# A nanobody against a PqqD family protein

The binder covered a strand of the target, a PqqD family protein from Acidobacteriota, and the largely hydrophobic surface of the helices beside it.

Target: MANDKAHLRTVANEDGAAILDTQQGTISTLNTTGGYVWQALEQGESEEAIVASLVEETGAPREVVAHDVSDFLASLKEHKLLSR

Starting nanobody: QVQLVESGGGLVQAGGSLRLSCAVSGRSYSLYGIGWFRQAPGKEREFVAGIKGGGGKTYVADSAKGRFTISRDNAKNSVYLQMDSLKPEDTALYYCAAEPLFGISRGPGLNEYNYWGQGTQVTVSS

Predicted starting complex, target first:
């Protein structure tokens, strides 16, 4: 149950992502790292898996990465891109 | 949430070299995309070079290609701009800047660099 929003359309590349909300007719734009997390969510990856991948790639402390990912997910909810 | 401090500027003769440093603090440092910009008096700020977060891909403006190199040293939490073959036209206040860590905005525009250092002056004499 990753993005439980059938009305969302994503265009993604190495520079980030754009997400069209076909019901509201609005667009949200994500930078490279935000787009990475978003695409993982679309593929059904869990928050824990996303954090683990970022820790492996960056070498940063897991607690720091987990906090930053959690903040971003809250931002996605605020933009109505996640329902939970 | 990120702070940037530039150093390494100074006065140098044409043809010389300088290395600018950008000390970067903040959570998940290696995830930030970092860029160098410059602004000469009376001119618009222009992009010089950048390094993407995560993957480390680099970009250099045409005016600096072949002369400037950007690199990252994660152990020192720093990004460097190596400037070789300097010209009087390179004289400017040089800034490092960071993208938001996980950027999101409404509308079709992408987030711009939102965090800026104070700048370091580079002066190239003829």

All structures and effects described here were computed, not measured. Numbering is sequential along each chain, and every replacement was made in the binder.

## CDR3 along the target's strand

The first mutant was P108R+G109S. In CDR3, P108 grazed target I27 and T29, and the G109 backbone hydrogen-bonded to T29. With the pair in place, predicted binding stayed about level. R108 packed on I27 while S109 lost the hydrogen bond, perhaps an even trade. The start remained the running best.

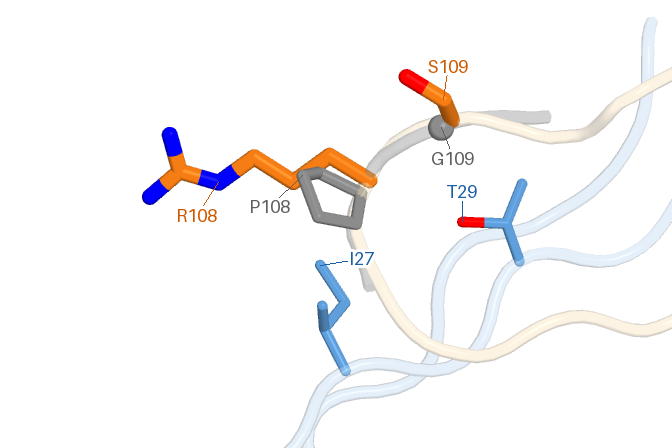
P108R+G109S beside target I27 and T29, with old side chains gray, new ones orange and target residues blue. Each close-up shows one of several predicted models, with close polar atoms joined by dashes; the description keeps to bonds found in a majority of the models.

L31I+I104S changed a CDR1 leucine resting on target T33 and T58 and a CDR3 isoleucine against L30, F72 and H79. Provided both were present, the modelled hold loosened. No reliable pose emerged, though serine seemed too small and polar to cover isoleucine's patch.

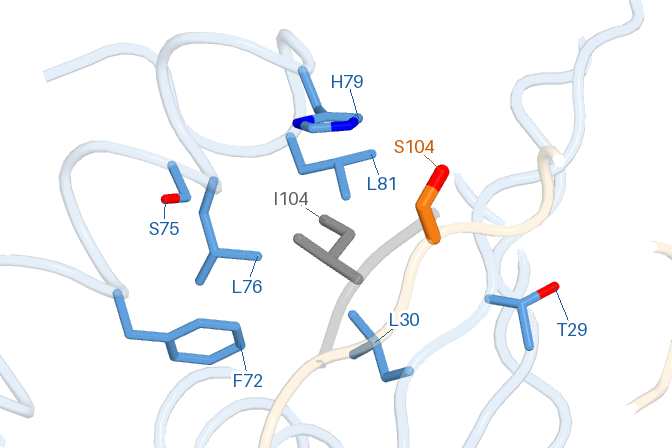
I104S, laid onto the earlier pose, near target L30, F72 and H79.

G103H+S105N altered residues that paired backbone to backbone with target N31 and T29, respectively. The affinity prediction came back down. The pose was uncertain; larger side chains may have disturbed this close pairing.

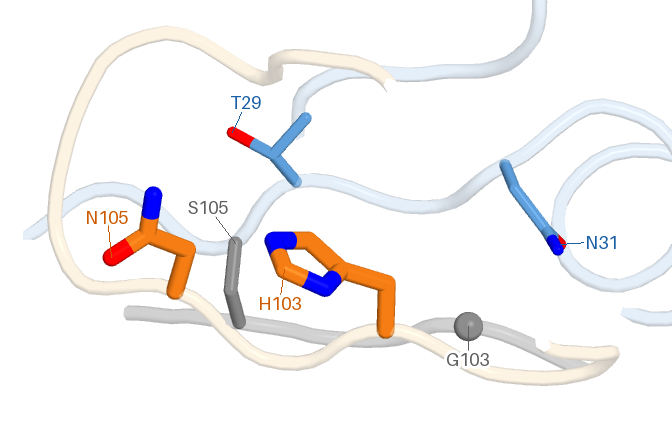
G103H+S105N, laid onto the earlier pose, with target T29 and N31.

## The CDR3 tip and the helical pocket

F102N replaced a ring nestled among target T33, G34, V37, L54, D68, V69 and F72. Binding was evaluated, and the replacement was predicted to hurt it. No dependable pose was found, probably because a small polar amide suited this mostly nonpolar pocket poorly.

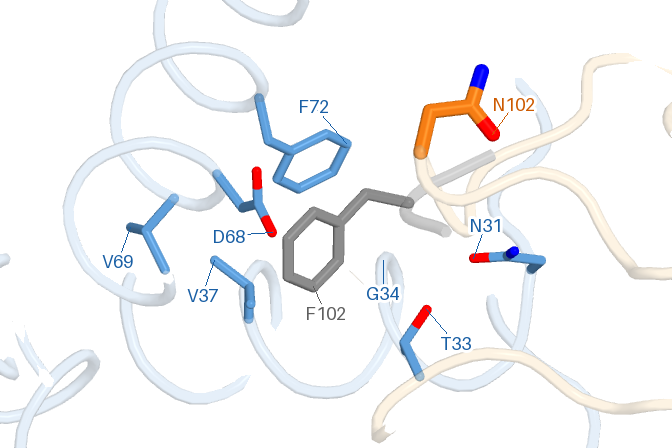
F102N, laid onto the earlier pose, among target T33, V37, V69 and F72.

S105D changed only the serine paired with the backbone of target T29. The computed result was a loss relative to the running best. Its placement was unresolved, but a carboxylate may have been hard to accommodate against the strand.

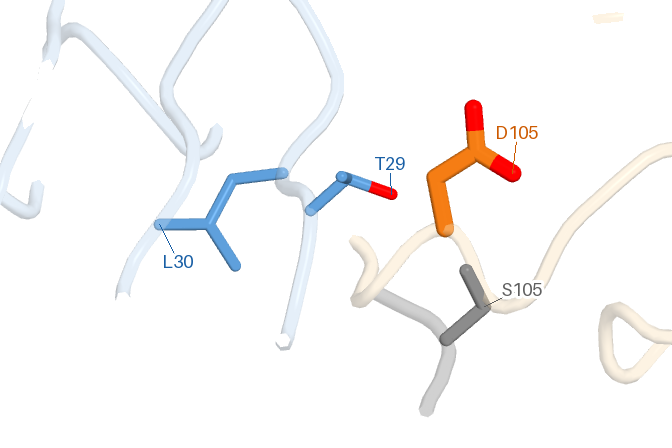
S105D beside target T29 and L30.

R27T+F102K removed the pocket ring and a CDR1 arginine that touched target V64 and formed a salt bridge with D68. It seemed to leave predicted affinity lower, with no trustworthy pose. Losing the salt bridge or burying a lysine could each have been costly.

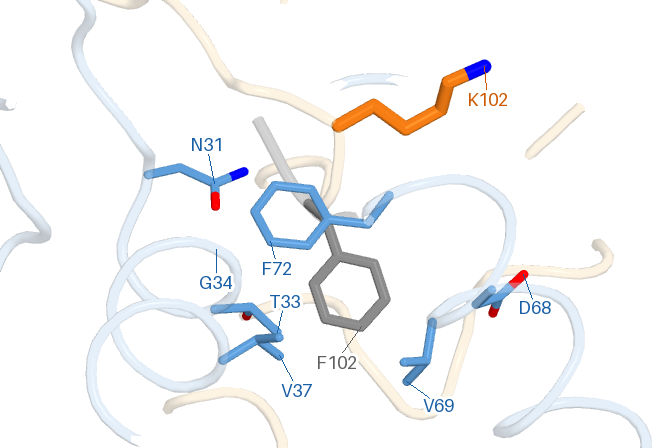
F102K among target T33, V37, D68 and F72.

F102L+R106P replaced the same ring and an arginine lying against target H79. With these in place, predicted binding rose, and both were carried forward. L102 kept the pocket contacts except G34, and P106 brushed target I27. Binder L101 gained packing on T33 and I104 on S28, although G109 lost its bond to T29. Leucine plausibly preserved the hydrophobic fit while proline stiffened the loop, but their shares were not separated.

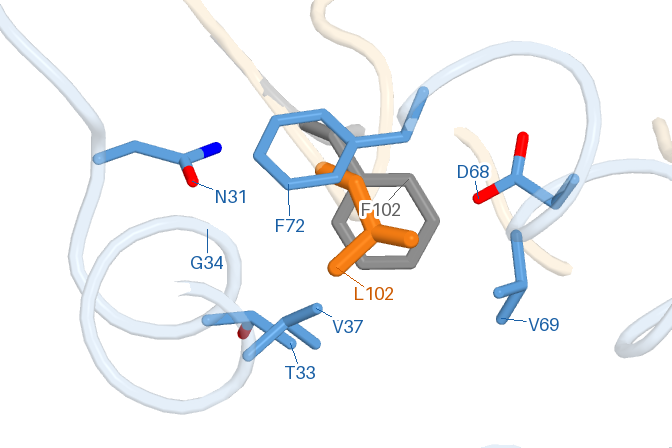
F102L among target T33, V37, V69 and F72.

G54L+L102V changed a CDR2 glycine that skimmed target T58, along with the new pocket leucine. The modelled grip weakened when both were present. No pose was convincing; valine may have been too short to reach into the pocket.

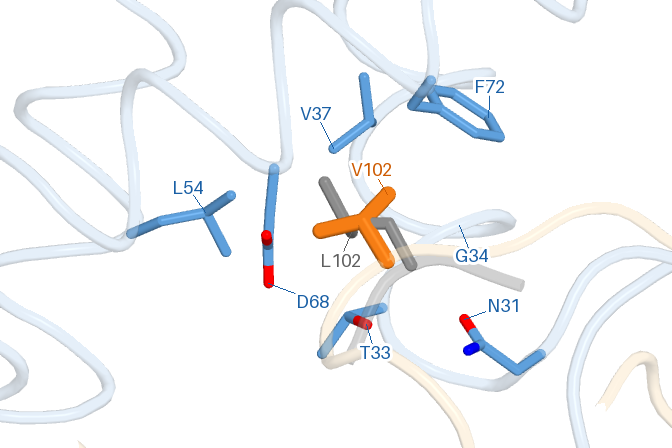
L102V near target T33, V37, L54 and F72.

G103R+S105T returned to the backbone partners of target N31 and T29. Predicted affinity registered a drop. The binder shifted, with R103 now pairing with T29 and T105 with I27. Binder L31 gained hydrogen bonds to N31 and T33, but L101 lost its bond to N31, and L102 its packing on T33 and V37. The slipped register apparently drew the loop partly out of the pocket.

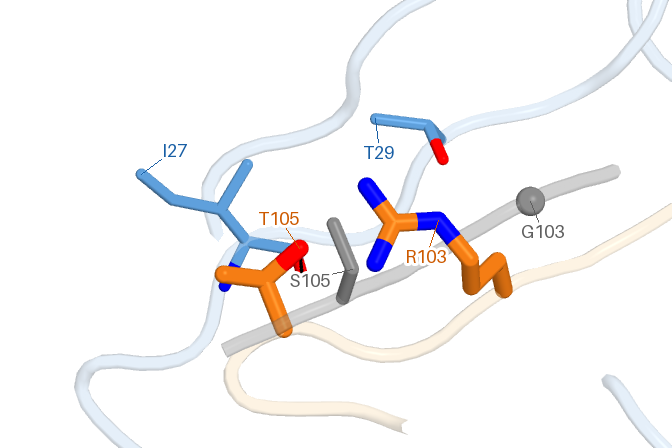
G103R+S105T with target I27 and T29, the old binder laid onto the new pose.

S105V+L110A replaced the serine paired with target T29 and a leucine packed on that same residue. On evaluation, the pair hurt computed binding. The pose was doubtful. Every replacement of S105 had appeared in a losing mutant, suggesting a preference for serine, although only aspartate was tested alone.

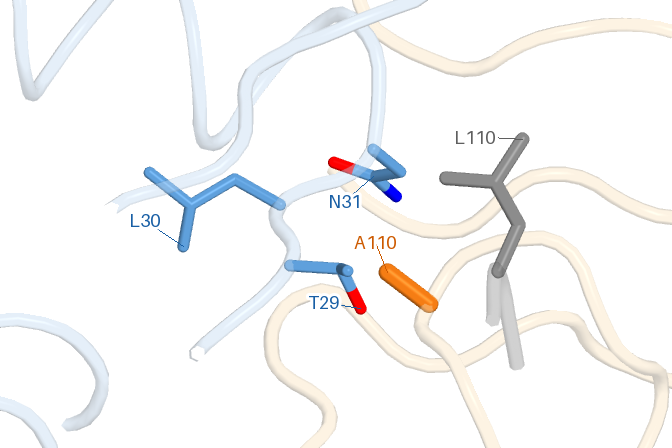
L110A near target T29, L30 and N31.

## CDR1, CDR2 and the pocket's surroundings

G33N added a side chain at a CDR1 position with no steady target contact. The prediction was a gain over the running best, and N33 was kept. It only grazed target N31, too little to explain the result; it may have supported the neighbouring loops.

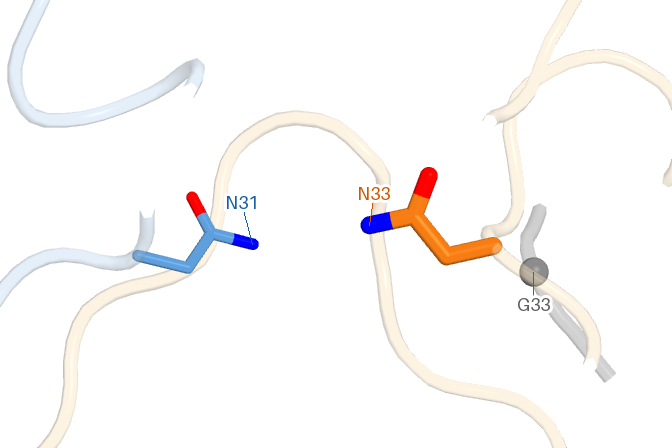
G33N beside target N31.

L102Q+L110Q replaced the pocket leucine and the leucine then lying on target T29 and N31. Modelled affinity appeared far lower. No credible pose remained, consistent with a cost for polar amides in place of hydrophobic packing.

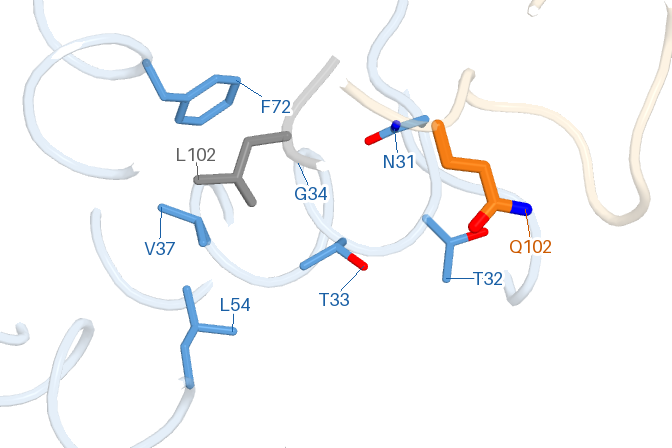
L102Q, laid onto the earlier pose, near target T33, V37, L54 and F72.

G54L+G56S altered CDR2, where G54 lightly touched target T58 and A60 and G56 had no stable partner. With both in place, expected binding was about unchanged, and neither was kept. Binder L54 packed on target T33, Y36, L54 and E57, while S56 stayed free. The added packing brought no evident benefit.

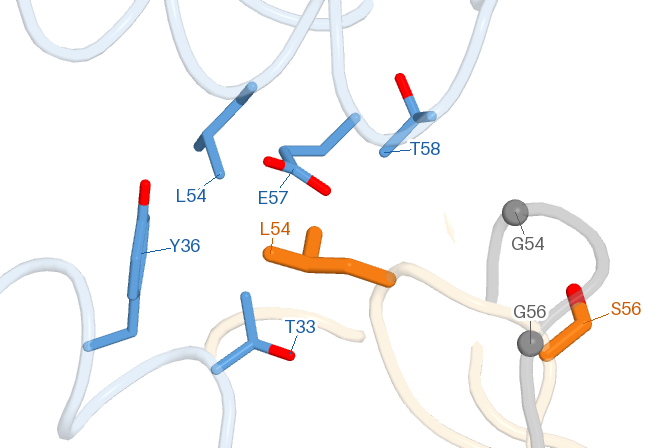
G54L+G56S near target T33, Y36, L54 and E57, the old binder laid onto the new pose.

L102W+G107Q changed the pocket leucine and a glycine whose backbone bonded to target I27 and T29. Given both, the predicted hold loosened greatly. The pose was unreliable. Tryptophan may have overfilled a pocket that accepted phenylalanine, or glutamine may have crowded the strand.

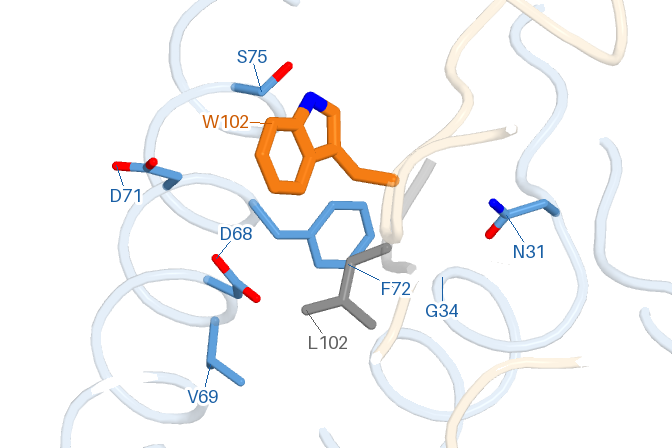
L102W near target D68, V69 and F72.

Y29V+G54L paired a CDR1 tyrosine lacking steady contacts with the glycine near target T58 and A60. The affinity prediction went up, and this became the running best. V29 had no steady partner either, but binder L54 packed on target T33, L54 and E57. Binder S30 gained packing and a hydrogen bond at T58, and R27 regained its salt bridge with D68. Since G54L had not helped alongside G56S, the gain may have depended on valine resettling CDR1.

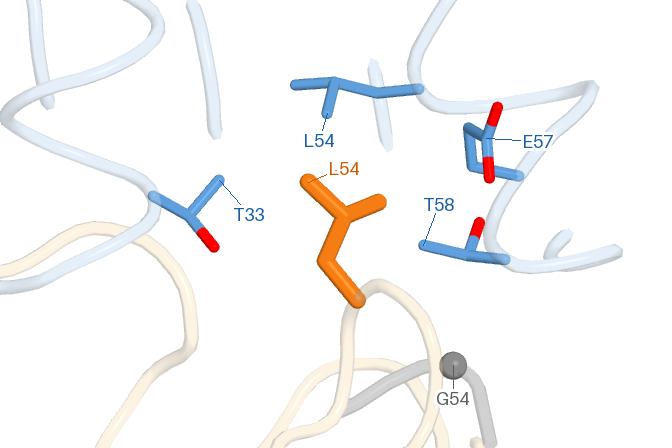
G54L near target T33, L54, E57 and T58, the old binder laid onto the new pose.

## The flanks of CDR3 and the interface rim

L101Y+I104N changed a leucine that packed on target T33 and bonded through its backbone to N31, and the isoleucine covering S28, L30, F72 and H79. The evaluation predicted severe harm to binding. Y101 kept those contacts and reached D68, but N104 merely brushed T29 and L30. Binder L102 lost target L54, and G107 its pairing with I27. Extra packing by binder L31 and L54 did not compensate. As with serine at 104, uncovering the hydrophobic patch was a likely cause.

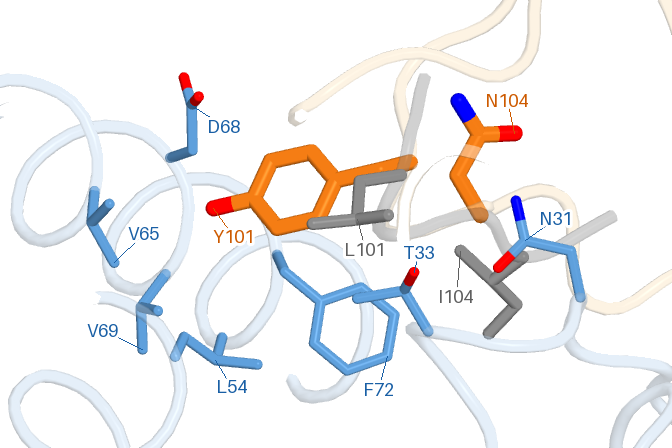
L101Y+I104N near target T33, D68 and F72.

G55R+E112L changed CDR2 and CDR3 residues that had no lasting target contact. The computed result was an improvement on the running best, and both were retained. Neither new side chain engaged the target steadily, but binder K57 gained a salt bridge with D15, E99 a hydrogen bond to N31, and L31 packing on T58. The effect seemed indirect, perhaps through loop shape or a more positive charge facing an acidic target.

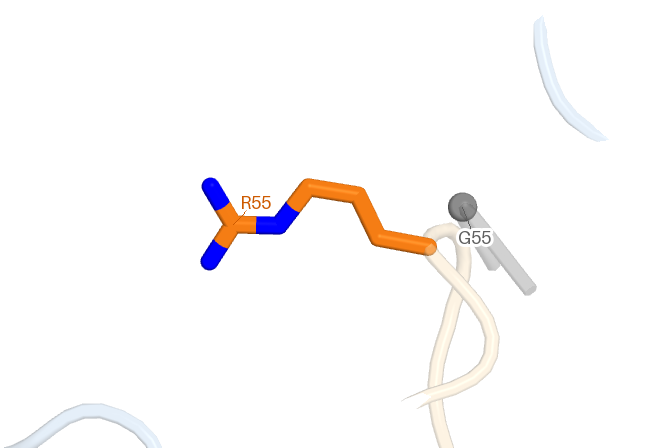
G55R, with no target residue close enough to be drawn.

G107A+L110F replaced the glycine bonded to target I27 and T29 and a leucine that by then had no steady contact. It seemed to leave predicted affinity about where it was, so the running best stood. A107 only skimmed I27 and T29, and F110 found no partner. The contacts did not explain why the lost bonds cost so little.

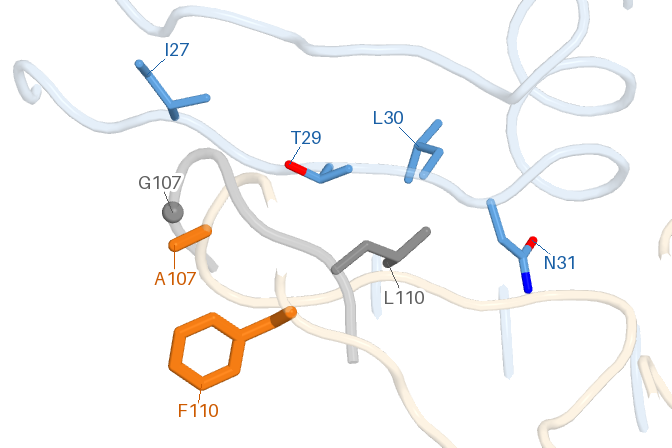
G107A+L110F near target I27, T29, L30 and N31.

## What the target wants from a binder

The best design carried Y29V+G33N+G54L+G55R+F102L+R106P+E112L. It was predicted to bind far better than the start, with a confidently modelled interface.

Final nanobody: QVQLVESGGGLVQAGGSLRLSCAVSGRSVSLYNIGWFRQAPGKEREFVAGIKGLRGKTYVADSAKGRFTISRDNAKNSVYLQMDSLKPEDTALYYCAAEPLLGISPGPGLNLYNYWGQGTQVTVSS

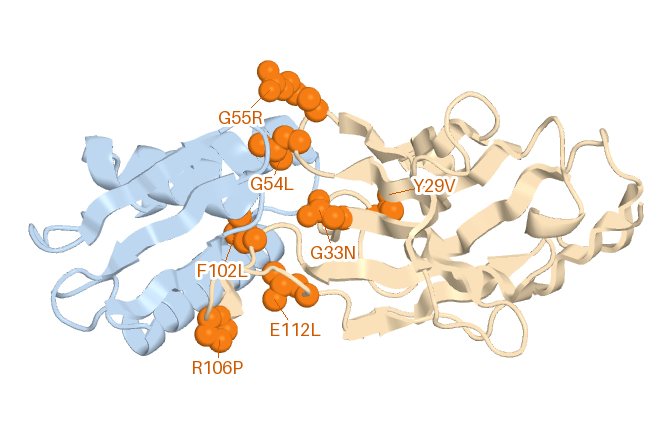
The final complex, target pale blue and binder pale orange, with side chains that differ from the start as orange spheres.

The predictions favored a CDR3 whose backbone followed the target's strand, with G103 bonded to N31, S105 to T29 and, less critically, G107 to I27. Two hydrophobic side chains anchored it: leucine or phenylalanine at 102, against target T33, L54, V69 and F72, and isoleucine at 104, over L30, F72 and H79.

Around this core, the favored design placed binder L31 and L54 on the helical surface and S30 at target T58. Binder R27 and K57 supplied positive charge opposite target D68 and the E14/D15 loop, respectively.

The predictions argued against polar or charged residues at 102, polar ones at 104, and bulkier ones at 103 or 105. Valine and tryptophan at 102 also looked unfavorable, though most of these warnings came from paired replacements. Positions with little direct contact were worth varying, since several predicted gains involved them.